# Designing an antibody Fv against a Ruegeria DUF1508 protein

How can antibody loops grip a surface that mixes greasy side chains, charged groups and polar backbone? Burying nonpolar atoms helps, but any polar group stripped of water needs a new partner. That is the problem posed by the target, a DUF1508 domain-containing protein from Ruegeria atlantica.

Target sequence: MDIPSFVSSDLSQSVSVDGSGFEICIHRTSGQEYWTLEVINYKGKSFVWDDPFGTEKAALNAALVAFEKLGAAGFI

Starting Fv: VH: DVQLQESGPGLVKPSQSLSLTCTVTGYSITLGSLWNWIRQFPGNELEWMGYIFLGGETAYNPSLKSRISITRDTSKNQFFLQLNPVTTEDTATYYCARLGPHRMIFNYWGQGTLVTVSA VL: DIKMTQSPSLMSASPGEKVTMTCSASSSISKFYWYQQKPRSSPKPWIYLASNLMSGVPARFSGSGSGTSYSLTISSMEAEDAATYYCQQNQRAPLTFGAGTKLEIK

Folding the sequences together gives this model.
């Protein structure tokens, strides 16, 4: 029996914020129409948005806005 | 920050039920991750026991299927293990662990809780 | 069930030595992983999809292999690398781990 599959958005990407590396991870499960957003810092800690997004672009924008507002310090 | 913490009794008598709770913070268990129970025997062998997934769907190791139940309470962001009945061979350290969509690896584990099954 | 067989079960290496340990799967897989575990700690994700290092894993580590045959290599052993290493597959339930290779420093 196969485990559930996930679809990674092409908008998932690595970014550098204040000299630190972060991964913006935008995923959905197969068969779902909404996207989840998770940011992973350089130590491997995950920061997850509780509400899903209707589009990949909305998810990416939420991550970018959070980085603008909080900087790297908001994700340590 | 995603964190998992096991809790429950450390001592259980043979033929009774083992019940454990995993409390998750920093991630909603209704989002797209697999929420797993994994145990490690005294000889260090690791055994995947099963998972619960976002819609409440479960999958179990066939070796445990008649004895295992994994459930959740989404309002408390917790998921549970029940193993019934237990024998001394069920003595192990029990971990809860997240299998995340990113990289599909067990990226978060609880600290583990030792459960001893003894008369 | 896909059986994961690790070899050796126990090995020692001096600082600076190259270390290689292996894991074989009883049928062909592509979703293959390594974990590191030290005493009194939970396993840590180490290498994902056979060859990709998790964040924070020293560059002296590498993973290789495909199908049924996989290996983990440390190019130059350091004391902090002493641990037990587990291979694991997500190809098919039940998800299975190898029995582990315990690596000691000499």
């Amino acid at each position: 029996m196969d485990i559930p599959s996930f679809v990674s958005s092409d908008l998932s990407q690595s970014v550098s914020v204040d000299g630190s590396g972060f991964e913006i991870c935008i995923h959905r499960t197969s068969g779902q129409e909404y996207w989840t957003l998770e940011v992973i810092n350089y130590k491997g800690k995950s920061f997850v948005w509780d509400d899903p997004f209707g589009t990949e672009k909305a998810a990416l924008n939420a991550a970018l806005v959070a980085f603008e507002k909080l900087g790297a310090a908001g994700f340590i | 920050d995603v964190q998992l913490q096991e809790s429950g009794p450390g001592l259980v008598k043979p033929s009774q039920s083992l019940s454990l709770t995993c409390t998750v913070t920093g991630y909603s268990i209704t989002l797209g991750s697999l929420w797993n129970w994994i145990r490690q025997f005294p000889g260090n062998e690791l055994e995947w026991m099963g998972y619960i997934f976002l819609g409440g769907e479960t999958a179990y190791n066939p070796s445990l299927k008649s004895r295992i139940s994994i459930t959740r309470d989404t309002s408390k962001n917790q998921f549970f293990l029940q193993l019934n009945p237990v024998t001394t061979e069920d003595t192990a350290t029990y971990y809860c662990a997240r299998l995340g969509p990113h990289r599909m690896i067990f990226n978060y584990w609880g600290q583990g809780t030792l459960v001893t099954v003894s008369a | 069930d896909i059986k994961m067989t690790q070899s050796p079960s126990l090995m020692s290496a001096s600082p600076g030595e190259k270390v290689t340990m292996t894991c074989s799967a009883s049928s062909s897989i592509s979703k293959f992983y390594w974990y590191q575990q030290k005493p009194r700690s939970s396993p840590k994700p180490w290498i994902y999809l056979a060859s990709n290092l998790m964040s924070g894993v020293p560059a002296r580590f590498s993973g290789s292999g495909s199908g049924t045959s996989y290996s983990l290599t440390i190019s130059s052993m350091e004391a902090e690398d002493a641990a037990t290493y587990y291979c694991q597959q997500n190809q098919r339930a039940p998800l299975t781990f190898g029995a582990g290779t315990k690596l000691e420093i000499k």

All structures and binding effects here are computed, not measured. Numbering runs sequentially along each chain. Binder residues are marked heavy or light, and each mutant is compared with the parent sequence, the best design so far.

## 1. Heavy L34I/F53Y

Does this mutant retain, exceed or fall short of the parent sequence's binding?

Result: It is predicted to fall short. In the parent, heavy Leu34 rests against target Ile3 and Pro4, and heavy Phe53 against Pro4, Phe6 and Thr29. Altered branching or an added hydroxyl may fit this largely nonpolar patch poorly, but the mutant cannot be placed reliably, and neither replacement can be singled out.

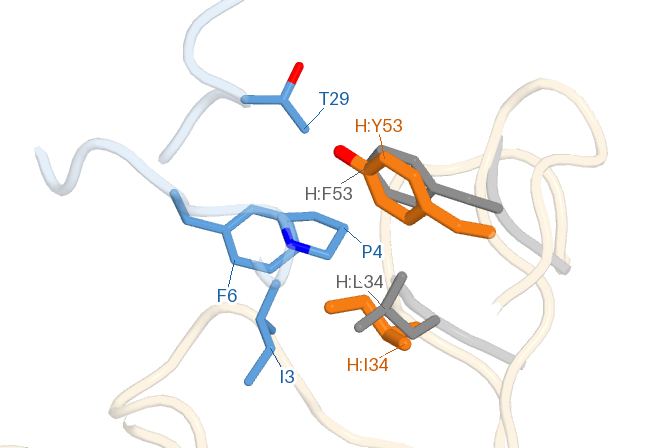
Heavy L34I/F53Y near target Ile3, Pro4, Phe6 and Thr29, with old side chains gray, new ones orange and target residues blue. Here and below, any dashes link polar atoms that lie close in one sampled model; the discussion ignores those that don't recur across predictions.

## 2. Heavy H102V

Does H102V strengthen or weaken the complex?

Result: It greatly weakens the modelled complex. Heavy His102, in CDR-H3, hydrogen-bonds to target Glu23 and lies against Cys25, His27 and Ile40. No dependable pose emerges with valine, which probably fails because it offers neither the ring nor the polar nitrogens.

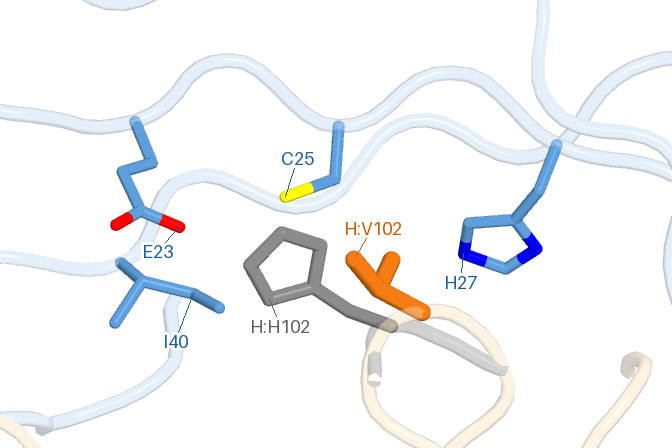
Heavy H102V with target Glu23, Cys25, His27 and Ile40.

## 3. Heavy R103K

Is the R103K mutant better, worse or tied?

Result: A predicted tie, so arginine stays. Both side chains form a salt bridge with target Glu23, suggesting that positive charge matters more than shape here. Elsewhere, heavy Asp1 loses its backbone hydrogen bond to target Ser46.

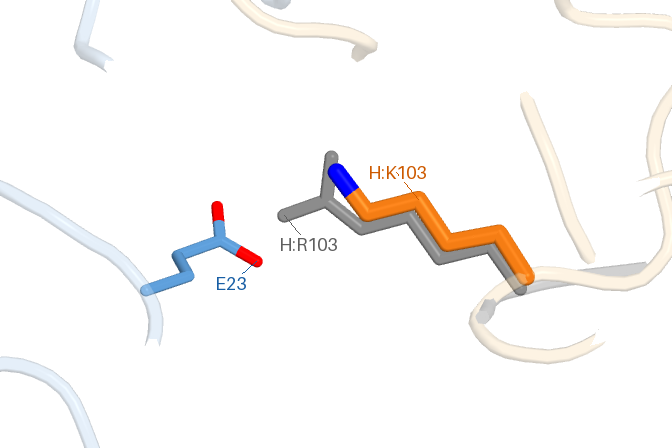
Heavy R103K with target Glu23.

## 4. Heavy L34S/Y108W

Would L34S/Y108W be worth keeping?

Result: No, predicted binding declines sharply. Serine removes the bulk that heavy Leu34 sets against target Ile3 and Pro4. Tryptophan lacks the hydroxyl of heavy Tyr108, a CDR-H3 residue that hydrogen-bonds to target Ser46 and the Gly44 backbone. The mutant's pose is uncertain, and either loss could be responsible.

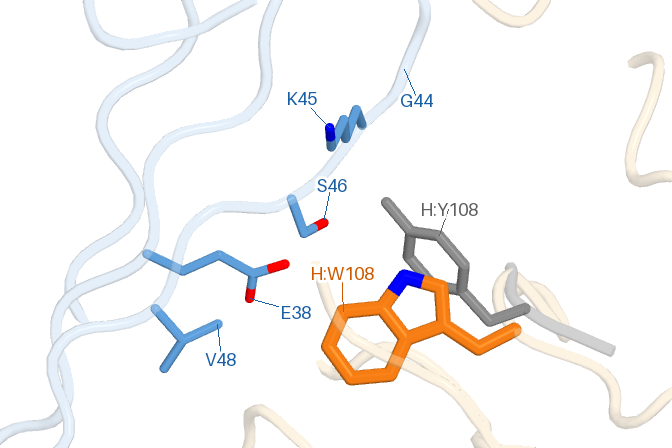
Heavy Y108W with target Glu38, Gly44, Lys45, Ser46 and Val48.

## 5. Heavy G32L

How does G32L affect complex formation?

Result: Complex formation is predicted to be favoured, and this mutant becomes the parent sequence. Heavy Gly32, in CDR-H1, only grazes target Phe6 and Thr29, whereas leucine nestles against both, plus His27 and Arg28. Heavy Leu31 also reaches target Asp50. Filling this space apparently outweighs the loss of the contact between heavy Phe53 and target Thr29, and of hydrogen bonds from heavy Asp1 and Tyr108 to target Ser46 and Gly44, respectively.

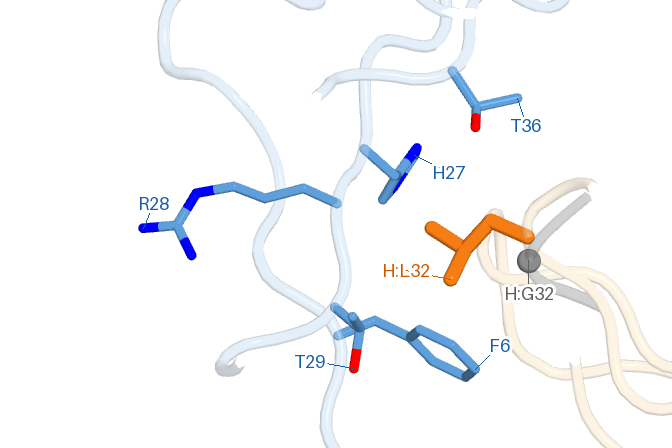
Heavy G32L with target Phe6, His27, Arg28 and Thr29.

## 6. Heavy G26D/H102Q

What is the net effect of G26D/H102Q on binding?

Result: A large predicted loss, with no trustworthy pose. Heavy Gly26 skims target Val48, so aspartate may bring charge to a greasy spot. Glutamine can hydrogen-bond but lacks the heavy His102 ring that meets target Cys25 and Ile40. Together with H102V, this suggests a need for histidine, although G26D could also contribute.

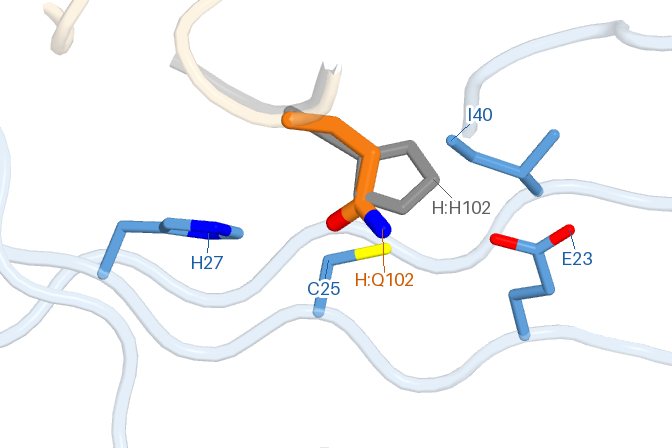
Heavy H102Q with target Glu23, Cys25, His27 and Ile40.

## 7. Heavy Y108K

Does the Y108K mutant retain, exceed or fall short of the parent's binding?

Result: It is predicted to retain it, and tyrosine stays. Lysine gives up tyrosine's packing and hydrogen bonds at target Ser46 but bonds to the Gly44 backbone, while heavy Asp1 picks up the Ser46 backbone. The trade appears even.

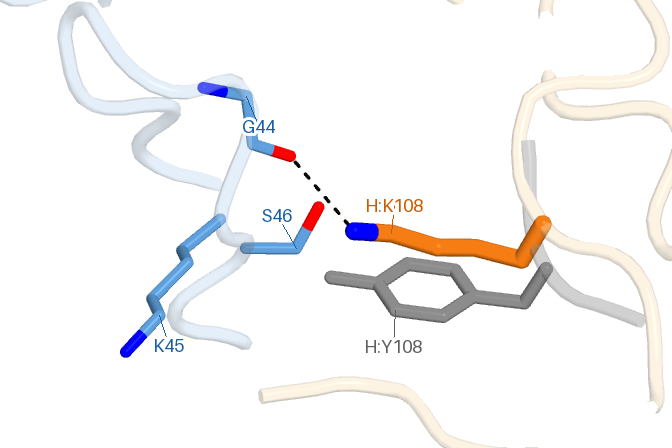
Heavy Y108K with target Gly44, Lys45 and Ser46.

## 8. Heavy L34Y/Y51H

Does L34Y/Y51H strengthen or weaken the complex?

Result: It weakens the modelled complex. Heavy Tyr51 and Leu34 both cover target Pro4 in the parent. The new Tyr34 hydrogen-bonds to the Pro4 backbone and meets Phe6, while His51 merely brushes Ile3. New contacts form at target Ile3 and Ser5, but heavy Phe53 leaves Pro4, and heavy Leu31 and Tyr108 lose packing too. The extra hydrogen bonds seemingly cannot repay the lost nonpolar contact.

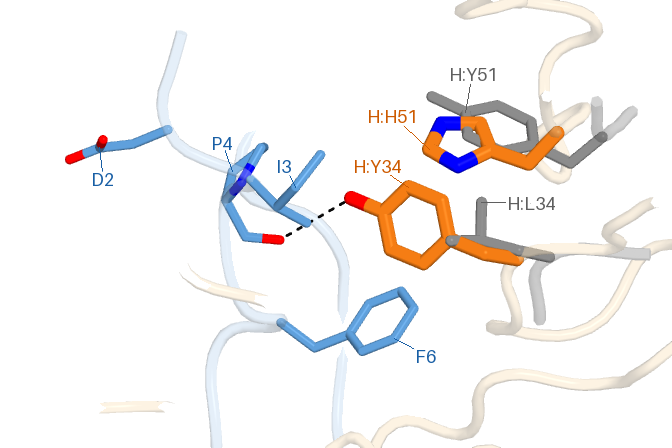
Heavy L34Y/Y51H with target Asp2, Ile3, Pro4 and Phe6.

## 9. Light Q91E

Is the Q91E mutant better, worse or tied?

Result: A predicted tie, leaving the parent unchanged. Light Gln91, in CDR-L3, has only glancing contact with target Asp2, as glutamate does with Ile3. The position is probably too peripheral for the charge to matter.

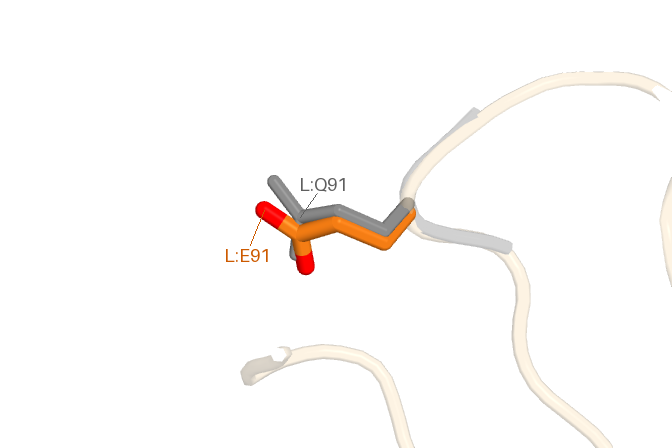
Light Q91E, with no target residue close enough to be drawn.

## 10. Heavy L54A/Y108H

Would L54A/Y108H be worth keeping?

Result: No, predicted binding declines. Heavy Leu54, in CDR-H2, lightly touches target Thr29, Gln32 and Tyr34, and alanine keeps no stable contact. Heavy His108 only skirts target Glu38 and Ser46, without tyrosine's hydrogen bonds. Both replacements may simply be too short.

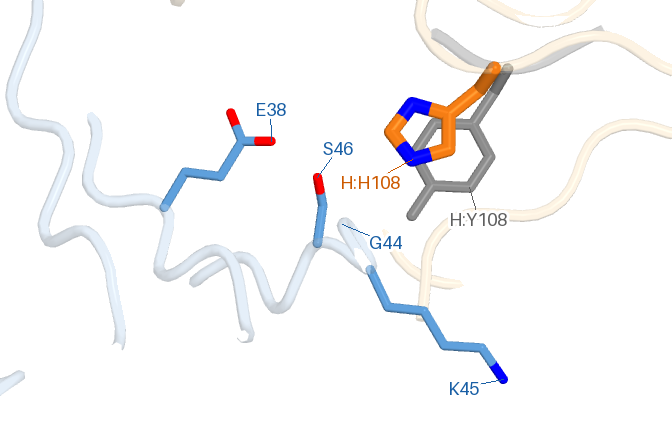
Heavy Y108H with target Glu38, Gly44, Lys45 and Ser46.

## 11. Heavy Y108D

How does Y108D affect complex formation?

Result: Complex formation is predicted to be disfavoured. Aspartate surrenders tyrosine's contacts with target Ser46 and finds no lasting substitute. Unlike lysine, it is short and its charged tip cannot donate a hydrogen bond to a backbone carbonyl, which likely explains the difference.

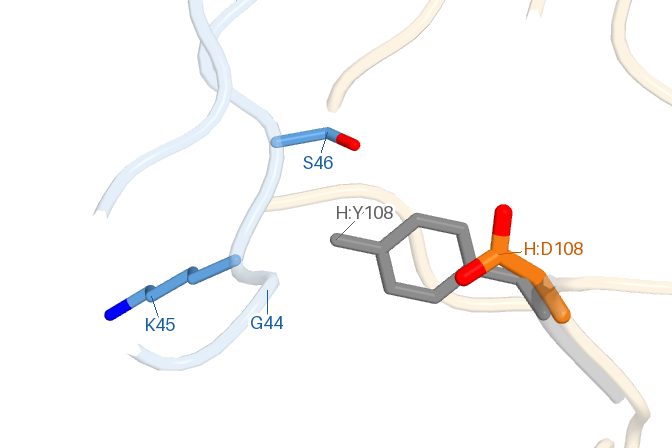
Heavy Y108D with target Gly44, Lys45 and Ser46.

## 12. Heavy L31V/Y108F

What is the net effect of L31V/Y108F on binding?

Result: A predicted loss. Heavy Leu31 leans on target Asp50 and Pro52, whereas valine meets Val48, and neighbouring heavy Leu32 loses target Thr29. Without a hydroxyl, heavy Phe108 forms no hydrogen bonds and just grazes target Gly44 and Ser46. Either replacement could account for the decline.

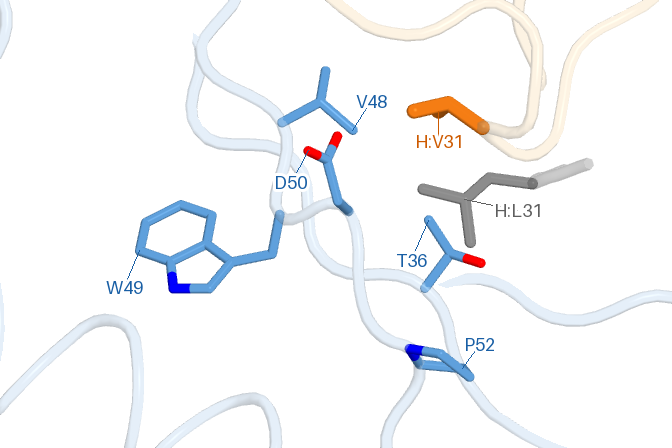
Heavy L31V with target Val48, Trp49, Asp50 and Pro52.

## 13. Heavy Y51W/light A93L

Does this mutant retain, exceed or fall short of the parent's binding?

Result: It is predicted to exceed it, and both replacements are carried forward. Heavy Trp51, in CDR-H2, covers target Ile3 as well as tyrosine's partner Pro4. Light Leu93 trades alanine's packing and backbone hydrogen bond at target Met1 for contact with Asp2 and Ile3. Heavy Leu34 gains target Phe6, and heavy Phe53 gains Met1 and Thr29. Together, the larger side chains probably bury the target's greasy N-terminus more fully.

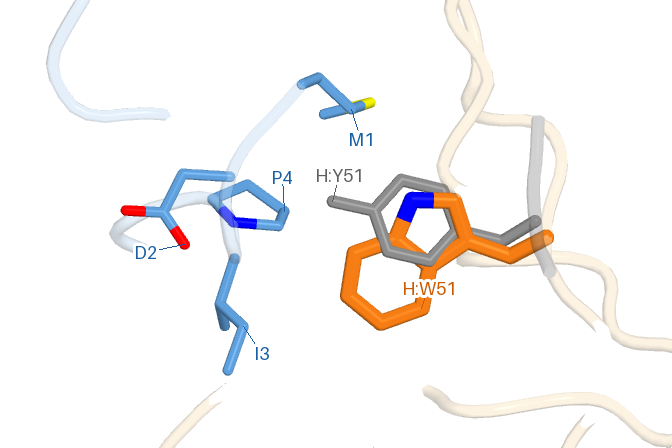
Heavy Y51W with target Met1, Asp2, Ile3 and Pro4.

## 14. Heavy Y27Q/light S55R

Does this pair strengthen or weaken the complex?

Result: It strengthens the modelled complex, and both replacements join the parent sequence. Light Ser55, in CDR-L2, scarcely reaches target Tyr42 and Gly44, while arginine lies against Tyr42 and forms a salt bridge with Glu23. Heavy Gln27 keeps tyrosine's contact with target Val48. Heavy Val2 gains packing and a backbone hydrogen bond at target Ser46, and heavy Asp1 meets Phe47, though heavy Phe53 loses Thr29. The salt bridge is a plausible contributor, but neither replacement is tested alone.

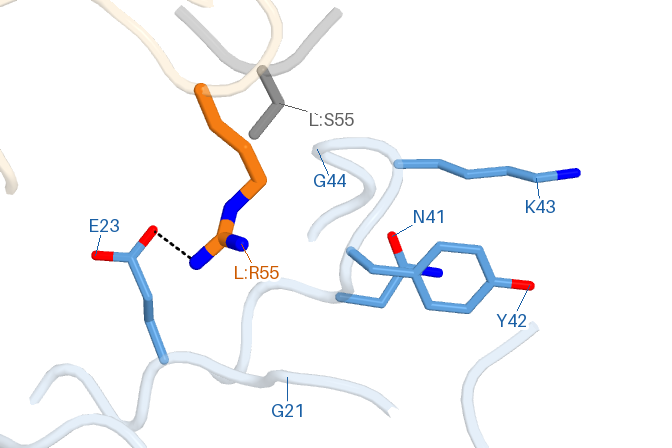
Light S55R with target Glu23, Tyr42 and Gly44.

## 15. Heavy Y108K

On the present parent sequence, is the Y108K mutant better, worse or tied?

Result: Predicted to be better, so lysine is adopted. It keeps tyrosine's hydrogen bond to the target Gly44 backbone but drops the contacts with Lys45 and Ser46. Heavy Asp1 leaves target Phe47 and bonds to the Ser46 backbone. The contacts do not clearly explain why this replacement only tied in mutant 7, though heavy Val2 now holding Ser46 may make tyrosine more dispensable.

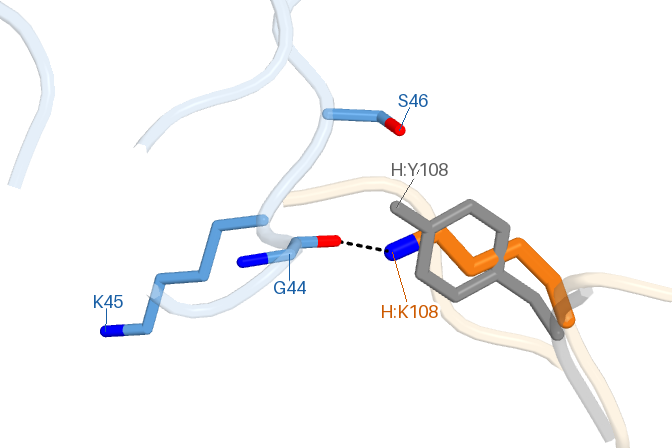
Heavy Y108K with target Gly44, Lys45 and Ser46.

## What this target wants from a binder

The best design carries heavy Y27Q/G32L/Y51W/Y108K and light S55R/A93L. Its interface is confidently modelled, and it is predicted to bind far better than the starting Fv.

Final Fv: VH: DVQLQESGPGLVKPSQSLSLTCTVTGQSITLLSLWNWIRQFPGNELEWMGWIFLGGETAYNPSLKSRISITRDTSKNQFFLQLNPVTTEDTATYYCARLGPHRMIFNKWGQGTLVTVSA VL: DIKMTQSPSLMSASPGEKVTMTCSASSSISKFYWYQQKPRSSPKPWIYLASNLMRGVPARFSGSGSGTSYSLTISSMEAEDAATYYCQQNQRLPLTFGAGTKLEIK

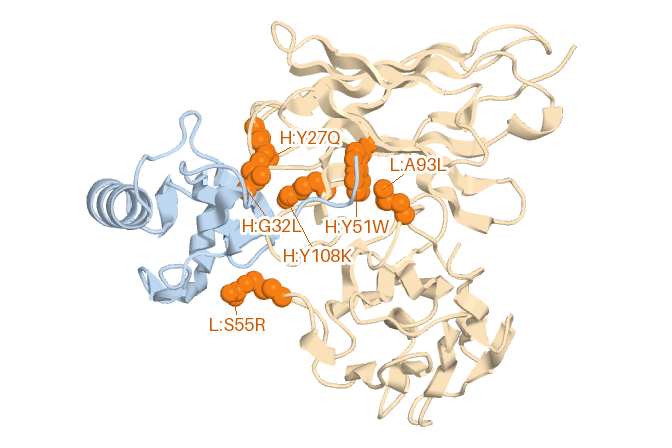
The final complex, with the target pale blue, the binder pale orange and side chains that differ from the start as orange spheres.

The predictions favour large nonpolar side chains around target Met1, Ile3, Pro4 and Phe6, supplied by heavy Leu34, Trp51 and Phe53 and light Leu93. Heavy Leu32 fills the space beside target Phe6, His27 and Thr29.

They also favour polar and positive partners for the acidic strand residues. Heavy His102, Arg103 (or lysine) and light Arg55 engage target Glu23, while heavy Arg98 pairs with Glu38. At heavy 108, a long hydrogen-bond donor suits the target backbone around Gly44, with lysine preferred once the other replacements are present.

The clearest things to avoid are losing heavy His102 and placing aspartate at heavy 108. Replacing heavy Leu34, or putting tryptophan, histidine or phenylalanine at heavy 108, also fares poorly in the predictions, though that evidence comes only from double mutants.